# A minibinder against a bacterial pyridoxamine 5'-phosphate oxidase N-terminal domain-containing protein

Target sequence: MLSMNEVYECLKSCGTYFLATDDNGQPRVRPFGTVNIFEGKLYIQTGKSKNVSKQIQKNARVEVCASKGPEWIRVEGELVRDDRREPKVDMLEHYPDLKKMYSADDENTEVLYFKNATATFYSFTAAPKVVKF

Starting binder: GGFQLLNVDGASVREMKKQLPKNFKAFEEKYEAAKAAALASGKNKAKKLKGLDEIYKKAQELAKAVANAKSKEEMKKEFKKFEHFLILKFFNN

Computed backbone of the complex, before any changes:
């Protein structure tokens, strides 16, 4: 019943979510805005030149938090860089304004998928719901 | 910098109007830095500059849509689009 699709729909509906990473023991957090399902995996996008990318490559353990009204979601897991052209093309087609700065054929565009992930849906009134993927 | 994410669902029209020019100025600072870097680059200079011009035009369009919104609900929708676009380009480091 609960699935990766529900995690995707939740993050998509929030628009902006916050991604936490580890920078040699220092937590770092910033807004993110891309999410898509490709080949049964949940992808996000950034650039290899960004600090967040360097942090993920040193420690892939991350957490996402996003809220929508009285509800919120956390997604913890590992982010895995996918260097293939196809998931980059897919992401850029879903967020075409990214093509103004990113290309599936450049050296900078980066897409990553969640591995060994746990999403938890929270509200003030019901027990949390958990999805693993 | 002057860039701030608003909790748009709870923001007043006055808060959104006050923050809009601050976010646009912060964007302009990032844009000018990116433009300077592109001008110093020997590779793909023309392509980078064209992309930056298109980004600037889109940011202007989105900011105008916020400014011209006819209702609080419309302003919230347009402000979210504006923030999202800026995050994807410059503010997710």

All structures and binding effects described here were predicted by computation, and none was measured experimentally.

## The C-terminal tail and helices 2 and 3

The first design, N92→Y, replaced an asparagine in the binder's tail that lay against target F32 and K50 and hydrogen-bonded to the lysine. Honestly, the mutant looked like a large step backward in predicted binding. It had no reliably modelled position on the target, perhaps because a ring was too bulky for this spot. The starting binder remained the baseline.

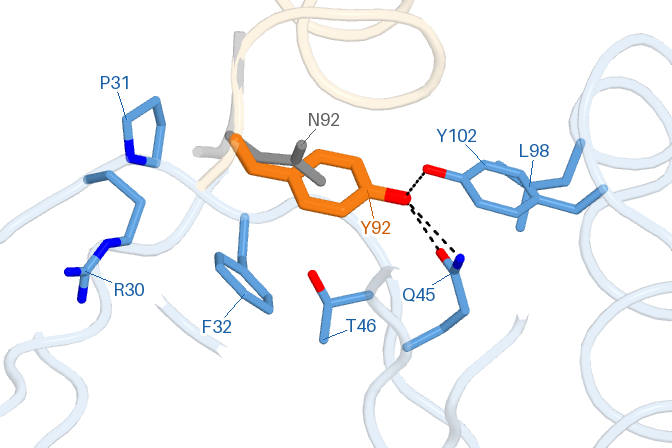
N92→Y near target F32, Q45 and Y102, with the old side chain gray, the new one orange and target residues blue. Dashes in these pictures mark polar contacts in a single prediction; only those that persist from model to model count as bonds in the text.

The next design combined K58→Y, N92→Q and N93→E. Binder K58, on helix 2, had touched target K100, while the two asparagines held target F32 and K50 through V52. With these replacements in place, predicted binding fell. The complex became uncertain; lengthening both tail side chains may have misplaced their polar groups, but the tyrosine could also have contributed.

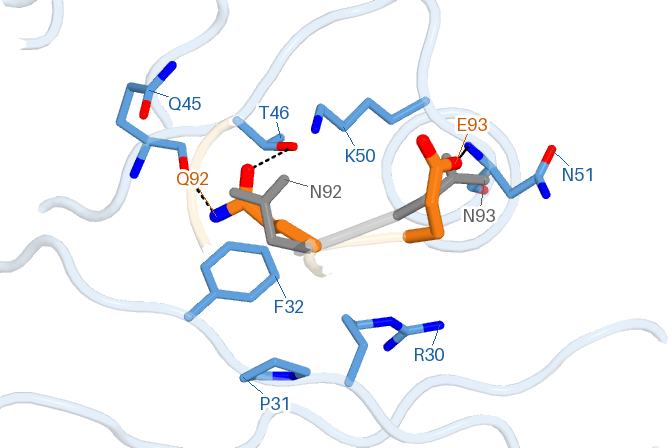
N92→Q and N93→E beside target F32, K50 and N51.

L88→F and N93→G changed a helix 3 leucine resting on target G33, T34 and L98, and the terminal asparagine, which hydrogen-bonded to the target backbone at N51 and V52. Against the baseline, this pair was predicted to be much weaker. No dependable binding mode emerged. Crowding by the ring and a floppier tail were both plausible causes.

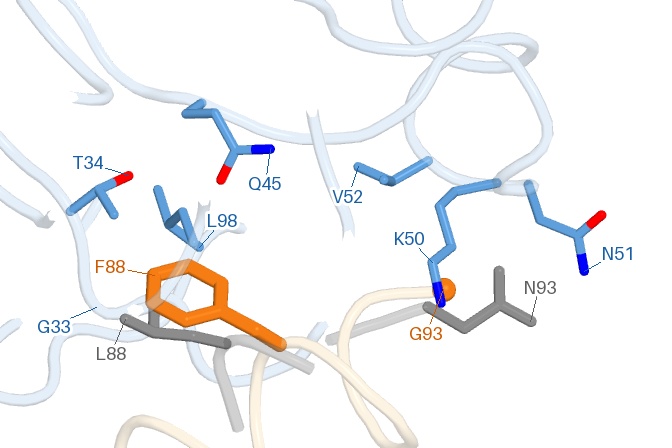
L88→F and N93→G with target G33, T34, N51 and L98.

E54→Q came with F90→Y. Binder E54 had leaned on target K100, and binder F90 only grazed target K50. Frankly, the double mutant looked like a step backward in the predictions. Its placement was unresolved, so lost charge attraction to target K100 was only a guess at the cause.

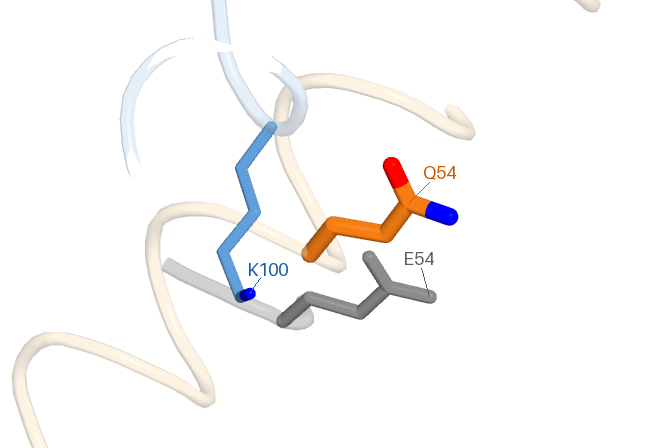
E54→Q next to target K100.

I87→Y, L88→W and K89→V altered consecutive helix 3 residues. The isoleucine had covered target T16, P31 and F32, the leucine target G33, T34 and L98, and the lysine target M101. With all three in place, modelled binding fell sharply. The binder found no convincing seat, possibly because two large rings held the helix off the target.

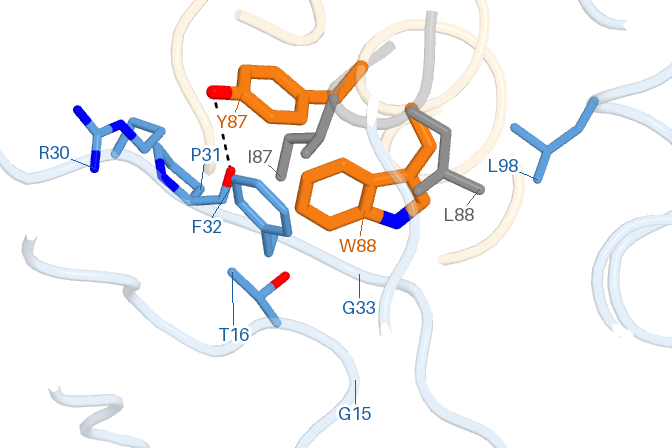
I87→Y and L88→W among target T16, P31, F32, G33 and L98.

N93→T changed only the binder's last residue, the partner of target N51 and V52. Compared with the baseline, it came out far weaker computationally. There was no trustworthy complex to inspect, but threonine's short, branched side chain probably could not reproduce the amide's hydrogen bonding.

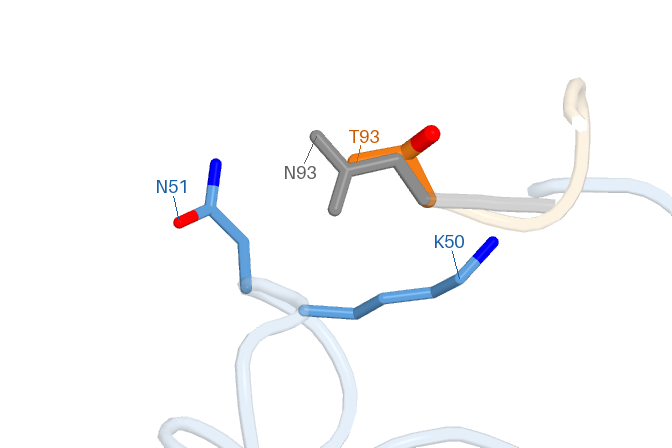
N93→T beside target K50 and N51.

N93→A put a methyl side chain where that same asparagine had met target N51. This mutant honestly looked like a major predicted setback. Its docking was again uncertain. Alanine can still make backbone hydrogen bonds, so the result suggested that the side chain itself mattered.

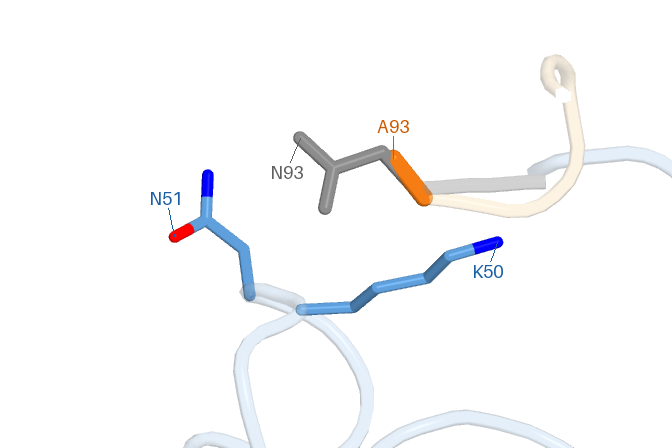
N93→A with target K50 and N51.

F90→W was paired with N92→Y, at binder positions that had respectively brushed and hydrogen-bonded to target K50. With both in place, expected binding dropped steeply. No clear arrangement was found, and since N92→Y had done similar damage alone, the tryptophan could not be judged. The baseline was still the starting sequence.

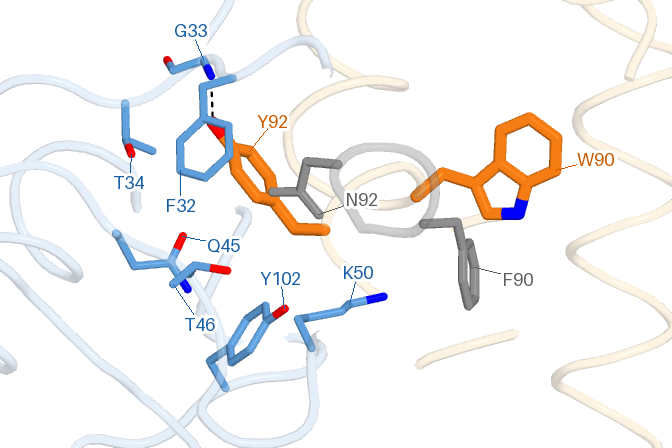
F90→W and N92→Y near target F32, T34, K50 and Y102.

## Contacts around the target's P31–T34 stretch

I87→V removed one carbon from the binder side chain lying on target T16, P31 and F32. Set against the baseline, it was predicted to be stronger, and it became the new baseline. Valine kept target P31 and F32 but let go of T16. Binder H84 picked up target G15 and binder N93 touched target K50, while binder L88 lost target T34. The smaller side chain may have let the helix settle more comfortably.

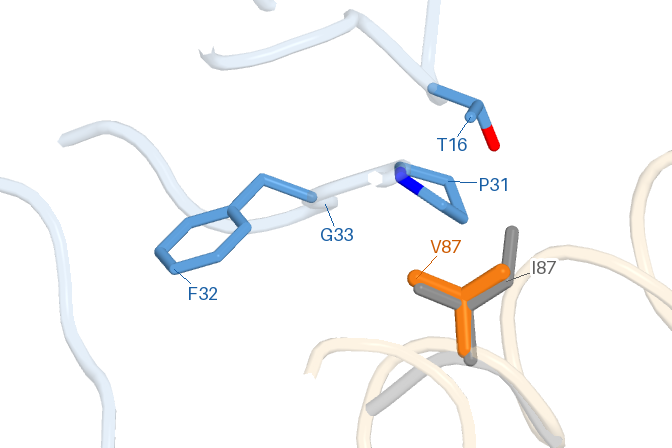
I87→V against target T16, P31, F32 and G33.

On that background, N92→F replaced the asparagine touching target F32 and hydrogen-bonding to target K50. Candidly, the mutant looked like a long step backward in the model, and it was dropped. It could not be placed with confidence. Phenylalanine has no side-chain hydrogen-bonding group, and like tyrosine it was probably too large.

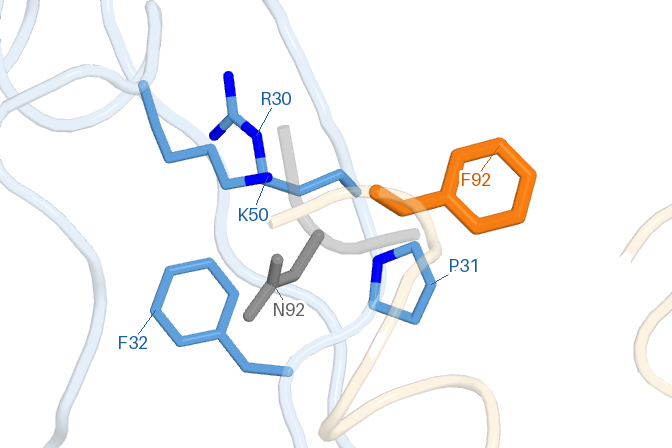
N92→F near target R30, P31, F32 and K50.

L88→I moved the branch point of a binder side chain that now contacted target G33 and L98. With isoleucine in place, predicted binding rose substantially, and the replacement joined V87 in the baseline. It kept both contacts and regained target T34, although a salt bridge between binder K58 and target D97 disappeared. The two isomers are alike in size and hydrophobicity, so shape was the likely advantage.

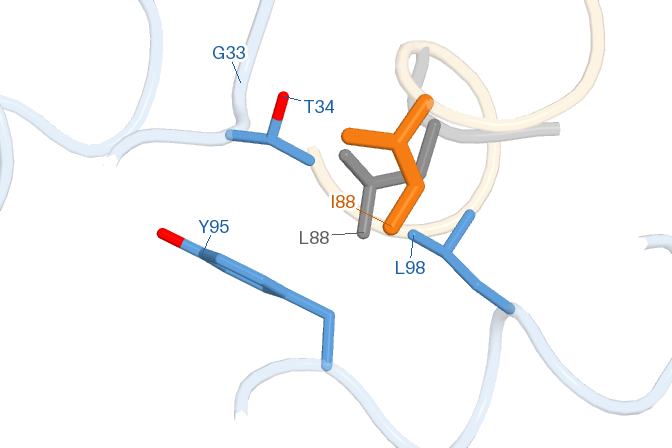
L88→I among target G33, T34, Y95 and L98.

## The binder's two ends

L5→V and N93→D changed an N-terminal loop residue lying on target F18 and P31, and the tail residue bonded to target N51 and V52. Relative to the baseline, the pair was computed to be stronger, and both were carried forward. Binder V5 added target T16 to its contacts, while binder D93 lay against target K50 and N51 and hydrogen-bonded to the target backbone at N51 and V52. Binder D9 and K80 gained hydrogen bonds to the backbone of target G69 and S13, respectively, and binder N92 lost its packing against target K50.

Unlike the other residues tried at binder position 93, aspartate preserved asparagine's length and shape, and its charge may have suited the nearby lysine. Its contribution could not be separated from the valine's, however.

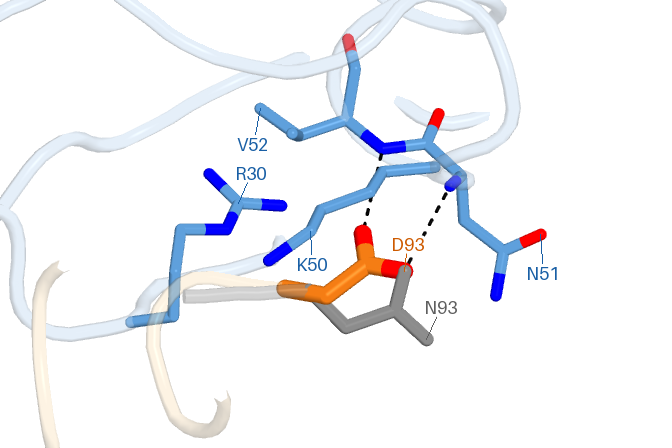
N93→D beside target R30, K50, N51 and V52.

## Helices 2 and 3 and the target's D97–M101 helix

K80→R and I88→F replaced the lysine bonded to the backbone of target S13 and the isoleucine on target G33, T34 and L98. In truth, this mutant looked like a step backward in predicted affinity, and the baseline stood. Arginine kept the bond and reached target G15, while phenylalanine added target Y95 and a backbone hydrogen bond to target Y102. Among other shifts, binder H84 moved its hydrogen bond from target G33 to G15, and binder E54 lost target K100. The larger side chains may have won their contacts by displacing better ones.

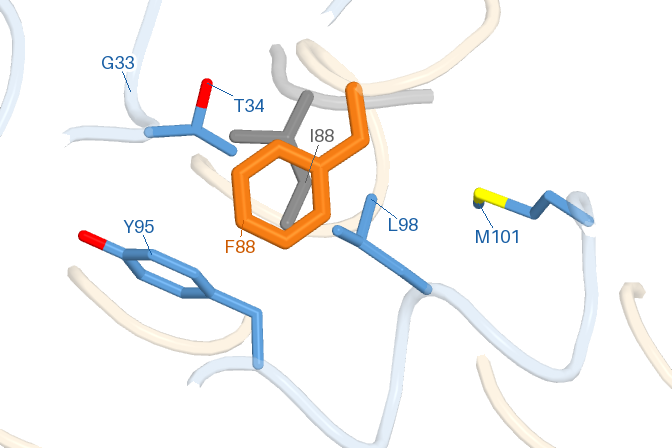
I88→F among target G33, T34, Y95, L98 and M101.

Another design combined G51→Q, I88→M and F90→Y. Binder G51 had scarcely reached target K100, I88 sat as before, and binder F90 now rested on target M101. With the trio in place, computed binding fell a long way, and none was kept. Glutamine and tyrosine retained the old contacts, methionine added target Y95, and binder K89 traded a backbone hydrogen bond with target K50 for a bond to the backbone of target D97. These modest changes did not explain so large a loss.

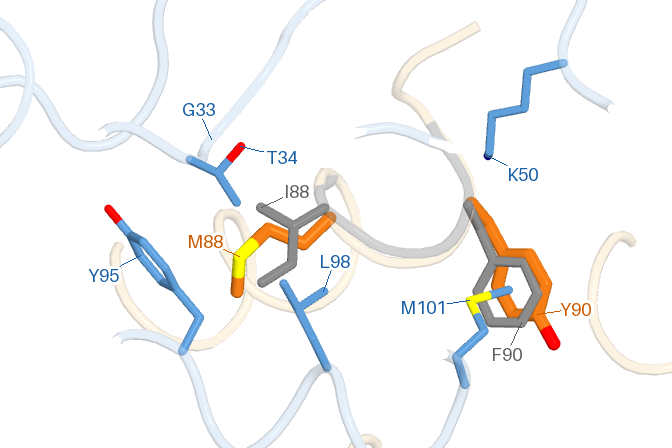
I88→M and F90→Y with target T34, K50, Y95, L98 and M101.

E29→K, E83→Q and K89→M came together. Binder E29, on helix 1, had no lasting target contact, and binder E83 skimmed target T16. Binder K89 lay against target D97 and M101, with a backbone hydrogen bond to target K50. Versus the baseline, this design was predicted to be stronger, and all three replacements were adopted. Binder K29 and Q83 stayed peripheral, whereas M89 nestled against target L98 and M101; the bond from binder D9 to target G69 was lost. A nonpolar chain plausibly suited that greasy patch, though removing two acidic residues may also have mattered.

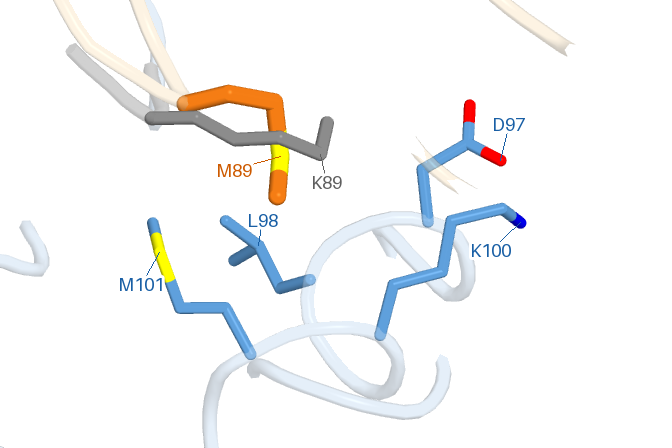
K89→M beside target D97, L98, K100 and M101.

I55→L exchanged isomers at a helix 2 position touching target K100 and M101. Honestly, the mutant looked like a wash in the predictions, so isoleucine stayed. Leucine touched the same residues, and binder M89 additionally reached target D97. Branching seemed to matter less here than at binder position 88.

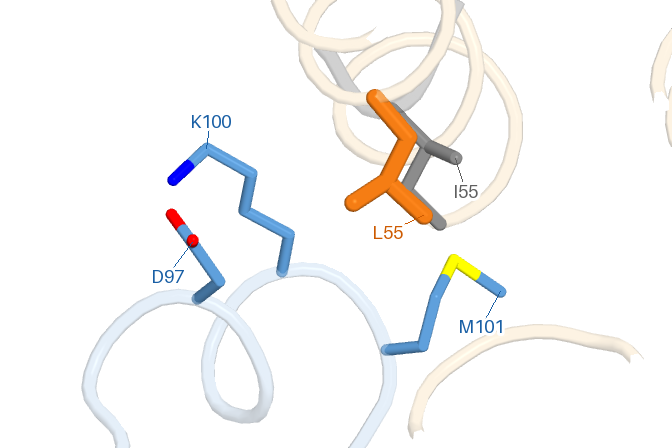
I55→L near target D97, K100 and M101.

## The whole interface

The best design carried L5→V, E29→K, E83→Q, I87→V, L88→I, K89→M and N93→D. It was predicted to bind far better than the starting binder, with a confidently modelled interface.

Final binder: GGFQVLNVDGASVREMKKQLPKNFKAFEKKYEAAKAAALASGKNKAKKLKGLDEIYKKAQELAKAVANAKSKEEMKKEFKKFQHFLVIMFFND

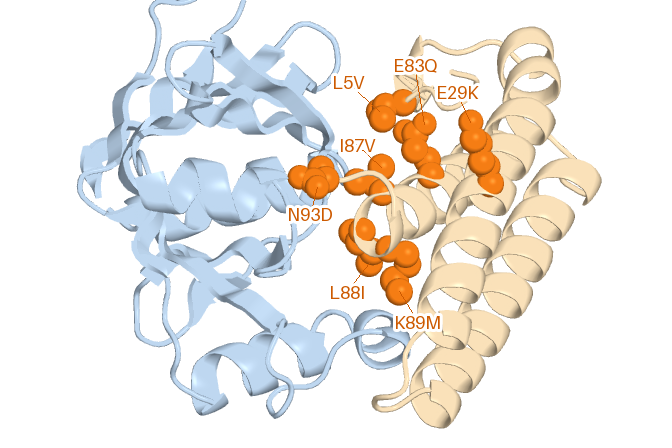
The final complex, with the target pale blue, the binder pale orange and side chains that differ from the start as orange spheres.

Against this target, the predictions favored compact, beta-branched hydrophobic residues on binder helix 3: valine at 87 on target P31 and F32, and isoleucine at 88 on target G33, T34 and L98. Each was supported by a single replacement. In the tail, they favored short polar side chains, with asparagine at 92 bonding to target K50, and aspartate or asparagine at 93 engaging the backbone of target N51 and V52.

Binder M89 on target L98 and M101, and binder V5 on target T16, F18 and P31, were favored only as parts of combinations. Binder H84 on target G33 and Y95, and binder F85 on target D97, were never varied. Around them, binder K80 bonded to target S13, binder E54 met target K100, binder K58 formed a salt bridge with target D97 in the final model, and binder position 55 accepted isoleucine or leucine.

The predictions argued most clearly against aromatic rings at binder position 92 and alanine or threonine at 93. Designs with a ring at 87, or a ring or methionine at 88, also fared worse, though always alongside other replacements.